The target is the rubrerythrin diiron-binding domain-containing protein from Trichlorobacter lovleyi.

Target sequence: MKELLNTCAKIERAVSDLYFQFGQLYAEAPQLSELWQKTAREELNHEQQFLMASRLYSSQLTPDASVSVERLHKILDAVRGVHDKVLQAPPSPEQALKLSISLEEQLVETHLKAVLCFDDHSINRLFKAMMAADHEHVAALQKYLATGEITEPA

Starting minibinder: GKDEKERIKKQFKYIEKDFEKMIEFVESMLRFLKKNGGNKADIEFVKEQLRIRKIQKYKFKQKR

The two are predicted to dock like this:
């Protein structure tokens, strides 16, 4: 369980690093750049939430067999590989948005499975609030891709 | 112009809200540990995380 949560944290950090890179690449579109920077900061928060869970609850958790540490390592390697390709050949803003949406959809599925491993109701409620933020990321990126408009905060 | 001022104000609000969300998460972790008899080292760790994040939020508000 501890390695599973630590690997989730590493995935969040790798995704955050990629989104900060997109924010830098597309600084000429300040609203779009800010969307990636905002999303990147929230992924850093998710990294920290996974690290805290790893420290505090790893021995008390029952893992869900549907998500393996091996699978998570493959996801981490894939995100890092995408970032390397972006550095070598920066995508268009539209391609970067579509890539970001795909990554966020994978994060939603990964986080949901990790949260379902918690046997404690209070902890599950905390992580379900984090999952709600991931759904908002998908919606905000999709809205910008479709309309060019930024989703306002609640 | 005023459009840029409005955009900057919204950006500031997003960042401040992001600090608040993380502070609420850490406060919830602390309440959970205290209610469920968490060991002293874990409680002190979470208290330190709370202190750090409150300082980060304070410093951010001072930069505007």
């Amino acid at each position: 369980m501890k390695e599973l949560l630590n690997t989730c944290a590493k995935i969040e950090r790798a995704v955050s690093d990629l989104y900060f890179q997109f924010g830098q690449l597309y600084a000429e579109a300040p609203q779009l750049s800010e969307l990636w920077q905002k999303t990147a900061r929230e992924e850093l928060n998710h990294e920290q939430q996974f690290l805290m869970a790893s420290r505090l609850y790893s021995s008390q958790l029952t893992p869900d067999a549907s998500v393996s540490v091996e699978r998570l390592h493959k996801i981490l390697d894939a995100v890092r590989g995408v970032h390397d390709k972006v550095l070598q050949a920066p995508p268009s803003p539209e391609q970067a948005l579509k890539l970001s949406i795909s990554l966020e959809e994978q994060l939603v599925e990964t986080h949901l499975k990790a949260v379902l491993c918690f046997d404690d109701h209070s902890i599950n409620r905390l992580f379900k609030a984090m999952m709600a933020a991931d759904h908002e990321h998908v919606a905000a990126l999709q809205k910008y891709l479709a309309t060019g408009e930024i989703t306002e905060p609640a | 112009g005023k459009d840029e001022k409005e955009r900057i104000k919204k950006q500031f609000k997003y960042i401040e809200k992001d600090f608040e969300k993380m502070i609420e998460f850490v406060e919830s972790m602390l309440r959970f540990l205290k209610k469920n008899g968490g060991n002293k080292a874990d409680i002190e760790f979470v208290k330190e995380q709370l202190r750090i994040r409150k300082i980060q939020k304070y410093k951010f508000k001072q930069k505007r």

All structures and binding outcomes here are predictions, with no experimental measurements behind them.

Q: If the parent sequence acquires p.Asp18Thr and p.Phe45Ile, which way does predicted binding move?

A: Sharply downward. Asp18, on the binder's first helix, forms a salt bridge with target Arg41, while Phe45, on its second, rests against target Arg55. Uncharged threonine and smaller isoleucine may give up both interactions, but the mutant has no reliable pose to check.

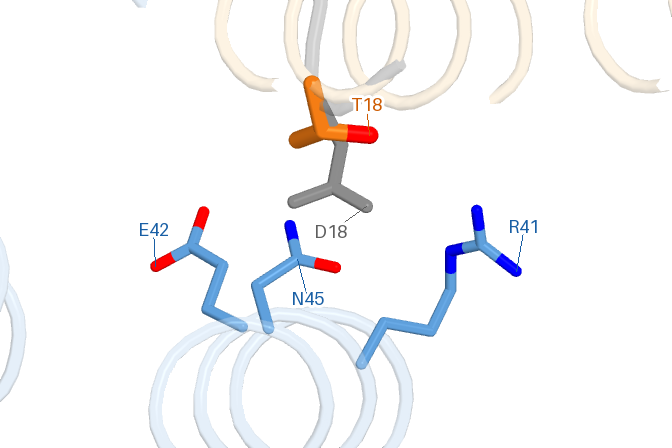
p.Asp18Thr overlaid on the parent's pose near target Arg41, Glu42 and Asn45, with the old side chain gray, the new one orange and target residues blue. Throughout, dashed lines are the polar contacts of just the one model drawn; a bond that most other predictions lack is treated as absent in the text.

Q: Do p.Met22Ala, p.Phe25His and p.Ser28Ala leave predicted binding better or worse?

A: Far worse. Along the parent's first helix, Met22 covers target Asn45, Gln48 and Gln49, Phe25 nestles among Gln49, Met52, Leu126 and Phe127, and Ser28 touches Leu126. The mutant's placement is uncertain, but losing nonpolar bulk is a plausible cause.

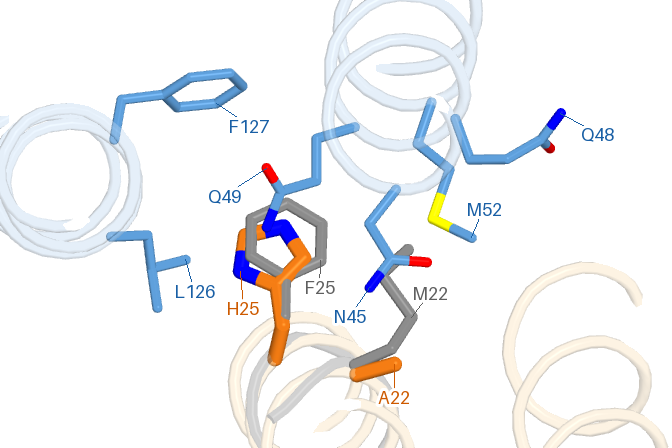
p.Phe25His and p.Met22Ala overlaid on the parent's pose near target Gln49, Met52 and Leu126.

Q: After p.Asp42Lys and p.Gln49Glu, does predicted binding go down?

A: No, it stays about level, and the parent is kept. On the binder's second helix, Lys42 still touches target Leu56 and adds a hydrogen bond to its backbone, while Glu49 keeps the contact with target Met52. Binder Phe25 loses target Leu126, perhaps offsetting any gain.

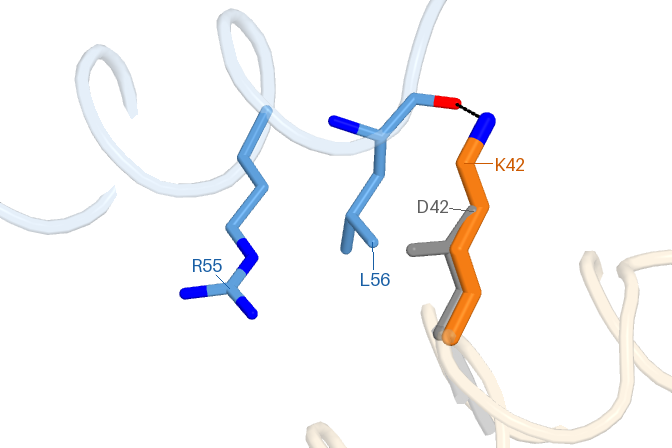
p.Asp42Lys beside target Arg55 and Leu56.

Q: Suppose the parent gains p.Gln11Asn, p.Asp18Gln and p.Val26Ile: where does predicted binding go?

A: Downward. The mutations shorten the side chain against target Glu34, remove the charge pairing with Arg41 and add bulk against Met52. With no dependable model of the complex, the cost cannot be assigned to any one.

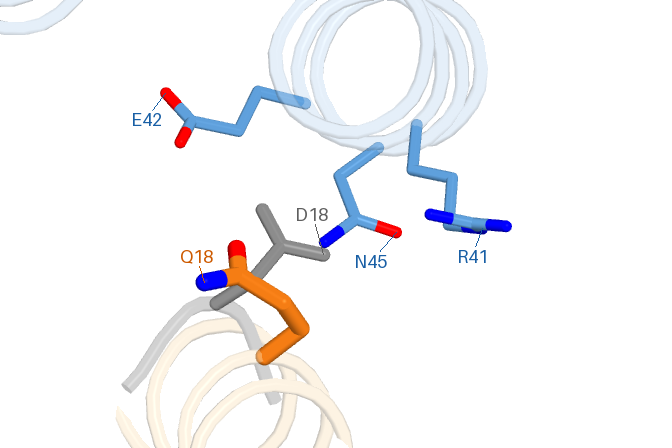
p.Asp18Gln near target Arg41, Glu42 and Asn45.

Q: Is predicted binding better or worse with p.Phe25Met and p.Arg53Gln?

A: Much worse. Binder Arg53 only grazes target Gln48 and Met52, so suspicion falls on position 25, where flexible methionine may not fill the space as a flat ring does. The mutant's pose is too uncertain to confirm this.

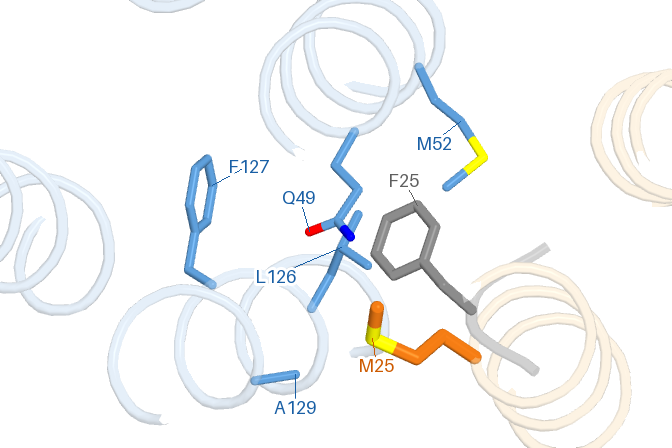
p.Phe25Met among target Gln49, Met52, Leu126 and Phe127.

Q: Does predicted binding fall after p.Phe25Trp, p.Val26Thr and p.Phe45Ile?

A: Yes, steeply, and no convincing pose emerges. Tryptophan could crowd the spot Phe25 occupies, threonine brings a hydroxyl to nonpolar target Met52, and isoleucine removes the ring against target Arg55.

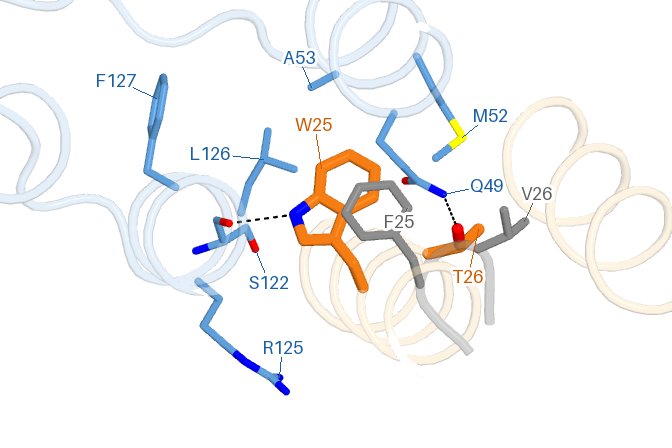
p.Phe25Trp and p.Val26Thr near target Gln49, Met52 and Leu126.

Q: Which direction does predicted binding take with p.Lys21Arg and p.Phe25Trp?

A: Downward, again without a trustworthy pose. Binder Lys21 has no lasting contact with the target and arginine preserves its charge, so the oversized ring at position 25 is the likelier cause.

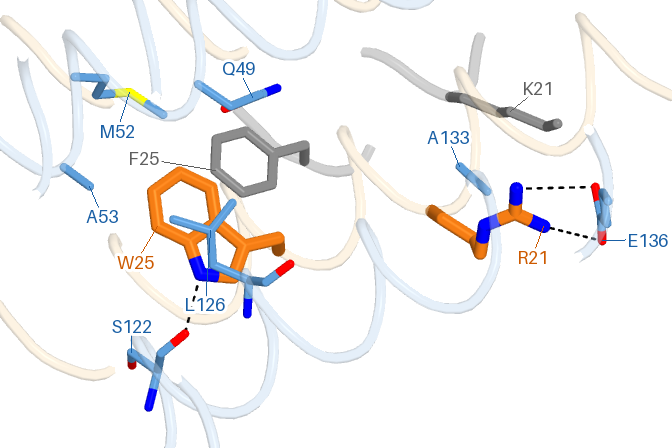
p.Phe25Trp and p.Lys21Arg with target Gln49, Met52, Leu126 and Glu136.

Q: Do p.Asp18Gln, p.Phe32Glu and p.Leu33Val make predicted binding better or worse?

A: Far better, and this mutant becomes the parent sequence. Binder Phe32 lay against target Tyr57, Asp120 and Ile123; Glu32 instead hydrogen bonds to Tyr57 and Ser122, suggesting that this edge suits a polar group. Val33 keeps the contact with target Leu56.

Gln18 gives up the salt bridge to target Arg41, escapes the like charge of Glu42 and makes a backbone hydrogen bond with Asn45. Binder Tyr14 also gains a hydrogen bond to target Glu42, and binder Phe45 reaches Leu56. Since p.Asp18Gln appeared in an earlier losing mutant, the credit belongs to the combination.

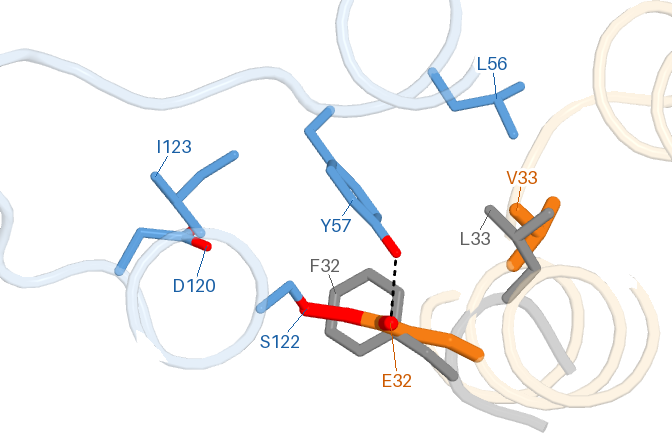
p.Phe32Glu and p.Leu33Val near target Leu56, Tyr57 and Ser122.

Q: After p.Glu32Arg and p.Arg53Lys, is predicted binding lower?

A: Yes, much lower. Binder Lys53 preserves the hydrogen bond to target Gln48. Arg32 still bonds to target Ser122 but now merely leans on Tyr57, and binder Phe45 loses Leu56. These modest shifts hardly explain the drop, though a positive charge near target Arg125 may contribute.

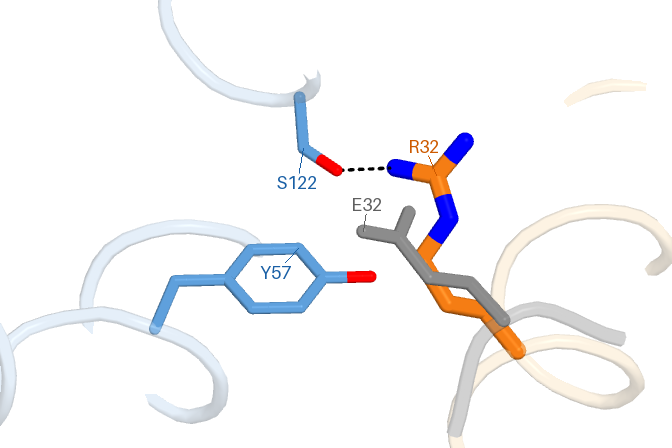
p.Glu32Arg beside target Tyr57 and Ser122.

Q: If the parent picks up p.Phe45Tyr and p.Arg64Leu, how does predicted binding move?

A: Hardly at all, so neither is kept. Tyrosine preserves the binder's ring against target Arg55 and Leu56, and position 64, at the binder's tail, stays out of steady contact. Binder Phe25 loses target Met52 with little apparent effect.

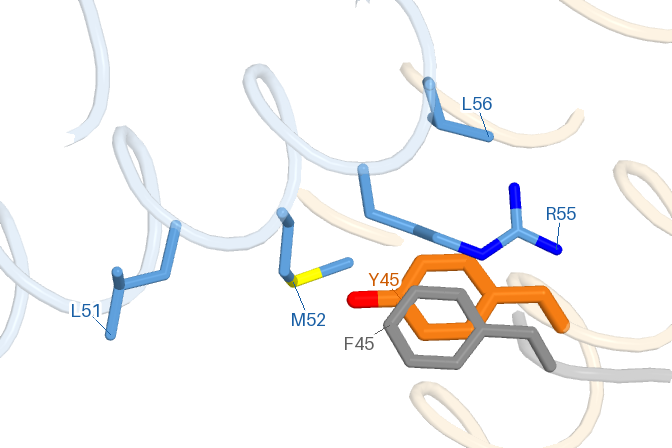
p.Phe45Tyr near target Leu51, Met52, Arg55 and Leu56.

Q: Is predicted binding stronger or weaker with p.Tyr14His and p.Arg53Asn?

A: Far weaker. Binder Tyr14 hydrogen bonds to target Glu42 and the Lys38 backbone, and binder Arg53 to Gln48. The shorter replacements may not reach these partners, but the mutant cannot be placed reliably enough to tell which matters.

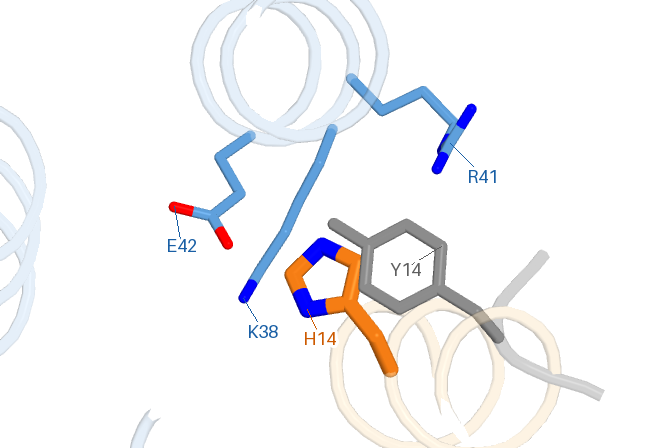
p.Tyr14His near target Lys38, Arg41 and Glu42.

Q: Does predicted binding drop after p.Asp42Gln and p.Phe45Trp?

A: Yes, by a lot. Both binder positions adjoin target Leu56, and position 45 also meets Arg55. Tryptophan may be too large here, and glutamine removes a negative charge near that arginine, though the pose is unresolved.

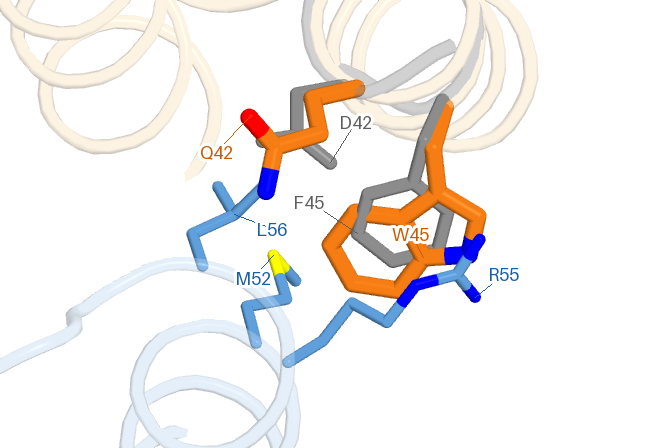
p.Phe45Trp and p.Asp42Gln overlaid on the parent's pose near target Met52, Arg55 and Leu56.

Q: With p.Val33His and p.Phe45Leu added, which way does predicted binding head?

A: Far downward, leaving no credible pose. Val33 and Phe45 flank target Leu56 from the binder's two helices. Making one polar and stripping the ring from the other probably weakens that nonpolar cluster.

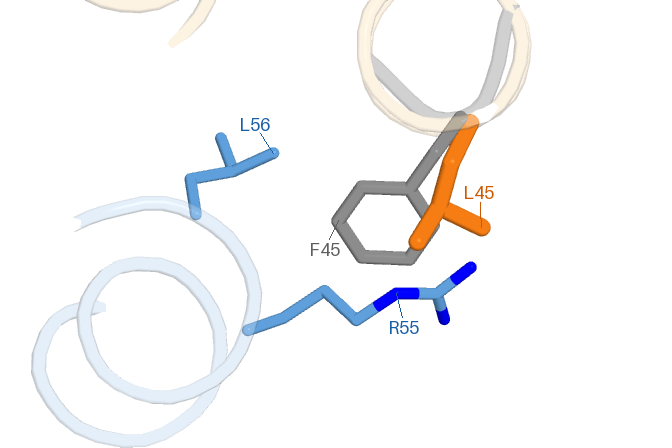
p.Phe45Leu overlaid on the parent's pose beside target Arg55 and Leu56.

Q: Do p.Met29Gln, p.Asp42Leu and p.Arg53Lys help or hurt predicted binding?

A: They hurt it badly. Binder Met29 lies on target Met52 and Leu56, a greasy surface unlikely to welcome an amide. The binder also loses its acid near target Arg55 and shortens the side chain bonded to Gln48. An uncertain pose leaves these effects unseparated.

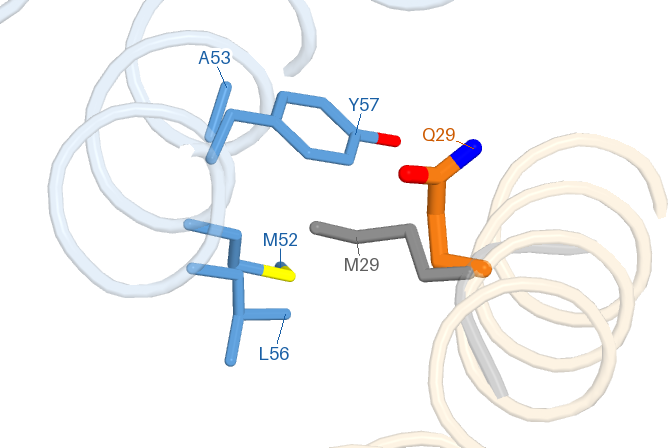
p.Met29Gln overlaid on the parent's pose near target Met52, Ala53, Leu56 and Tyr57.

Q: After p.Tyr14Ser and p.Phe45Tyr, does predicted binding go down?

A: No, it goes up, and this mutant becomes the parent sequence. Ser14 gives up tyrosine's hydrogen bonds and only brushes target Lys38 and Arg41. However, binder Gln18 now bonds to target Arg41 and the Lys38 backbone, perhaps using the room serine frees, and binder Arg7 meets target Pro30.

Tyr45 extends its packing to target Met52, which binder Phe25 releases. The earlier mutant with p.Phe45Tyr was level, so serine, or the pairing, likely matters.

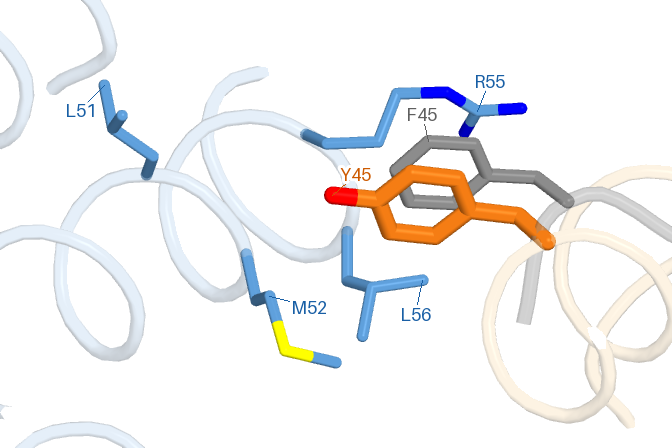
p.Phe45Tyr with target Leu51, Met52, Arg55 and Leu56.

Q: If the parent acquires p.Glu32Arg and p.Gln49Arg, where does predicted binding go?

A: Downward. In the parent, Glu32 hydrogen bonds to target Ser122 and forms a salt bridge with Arg125. Arg32 loses both, and binder Met29 slips off target Leu56. Binder Arg49 keeps target Met52 and adds a bond to Gln48, while contacts around target Glu34 and Glu42 reshuffle. Both mutants with Arg32 fare worse, which points to the charge reversal without isolating it.

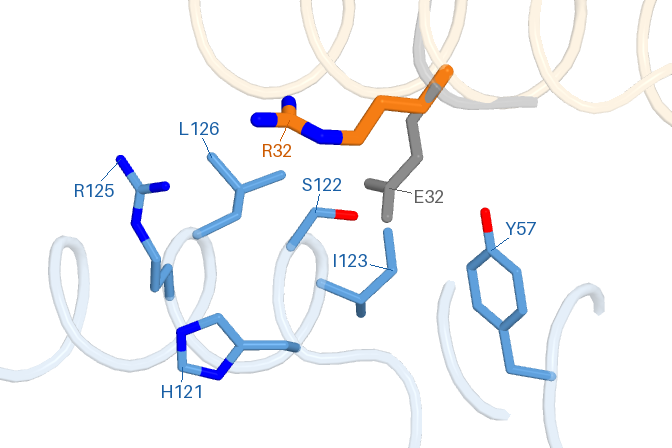
p.Glu32Arg near target Tyr57, Ser122, Ile123 and Arg125.

The best design overall carries p.Tyr14Ser, p.Asp18Gln, p.Phe32Glu, p.Leu33Val and p.Phe45Tyr. It has a confidently modelled interface and is predicted to bind far better than the start.

Final sequence: GKDEKERIKKQFKSIEKQFEKMIEFVESMLREVKKNGGNKADIEYVKEQLRIRKIQKYKFKQKR

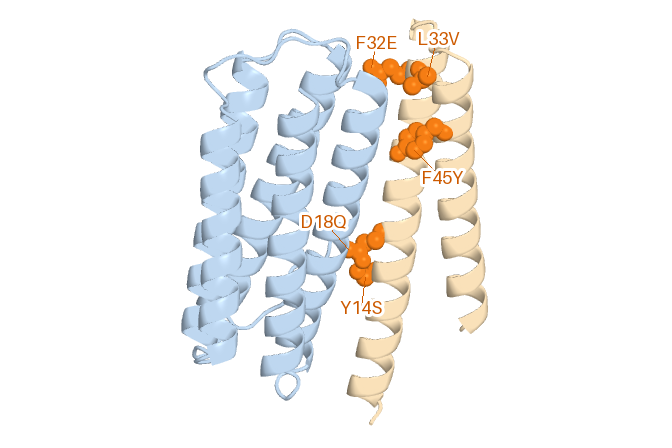
The final complex, with the target pale blue, the binder pale orange and side chains that differ from the start as orange spheres.

The predictions favor a nonpolar center over target Met52 and Leu56, built from binder Val26, Met29, Val33, Val46 and a tyrosine or phenylalanine at 45. Beside it, binder Met22 covers target Asn45, Gln48 and Gln49, and Phe25 reaches Gln49 and Leu126.

Around that center, they favor matched polar groups: binder Glu32 for target Ser122 and Arg125, Asp42 for Arg55, Arg53 for Gln48, and Gln18, with a small Ser14 nearby, for Lys38, Arg41 and Asn45. Binder Gln11 and Lys10 pair with target Glu34 and Glu152.

They disfavor replacing binder Phe25, putting isoleucine, leucine or tryptophan at 45, placing arginine at 32, and making 26, 29 or 33 polar. Every mutant combines mutations, so each of these preferences is an inference.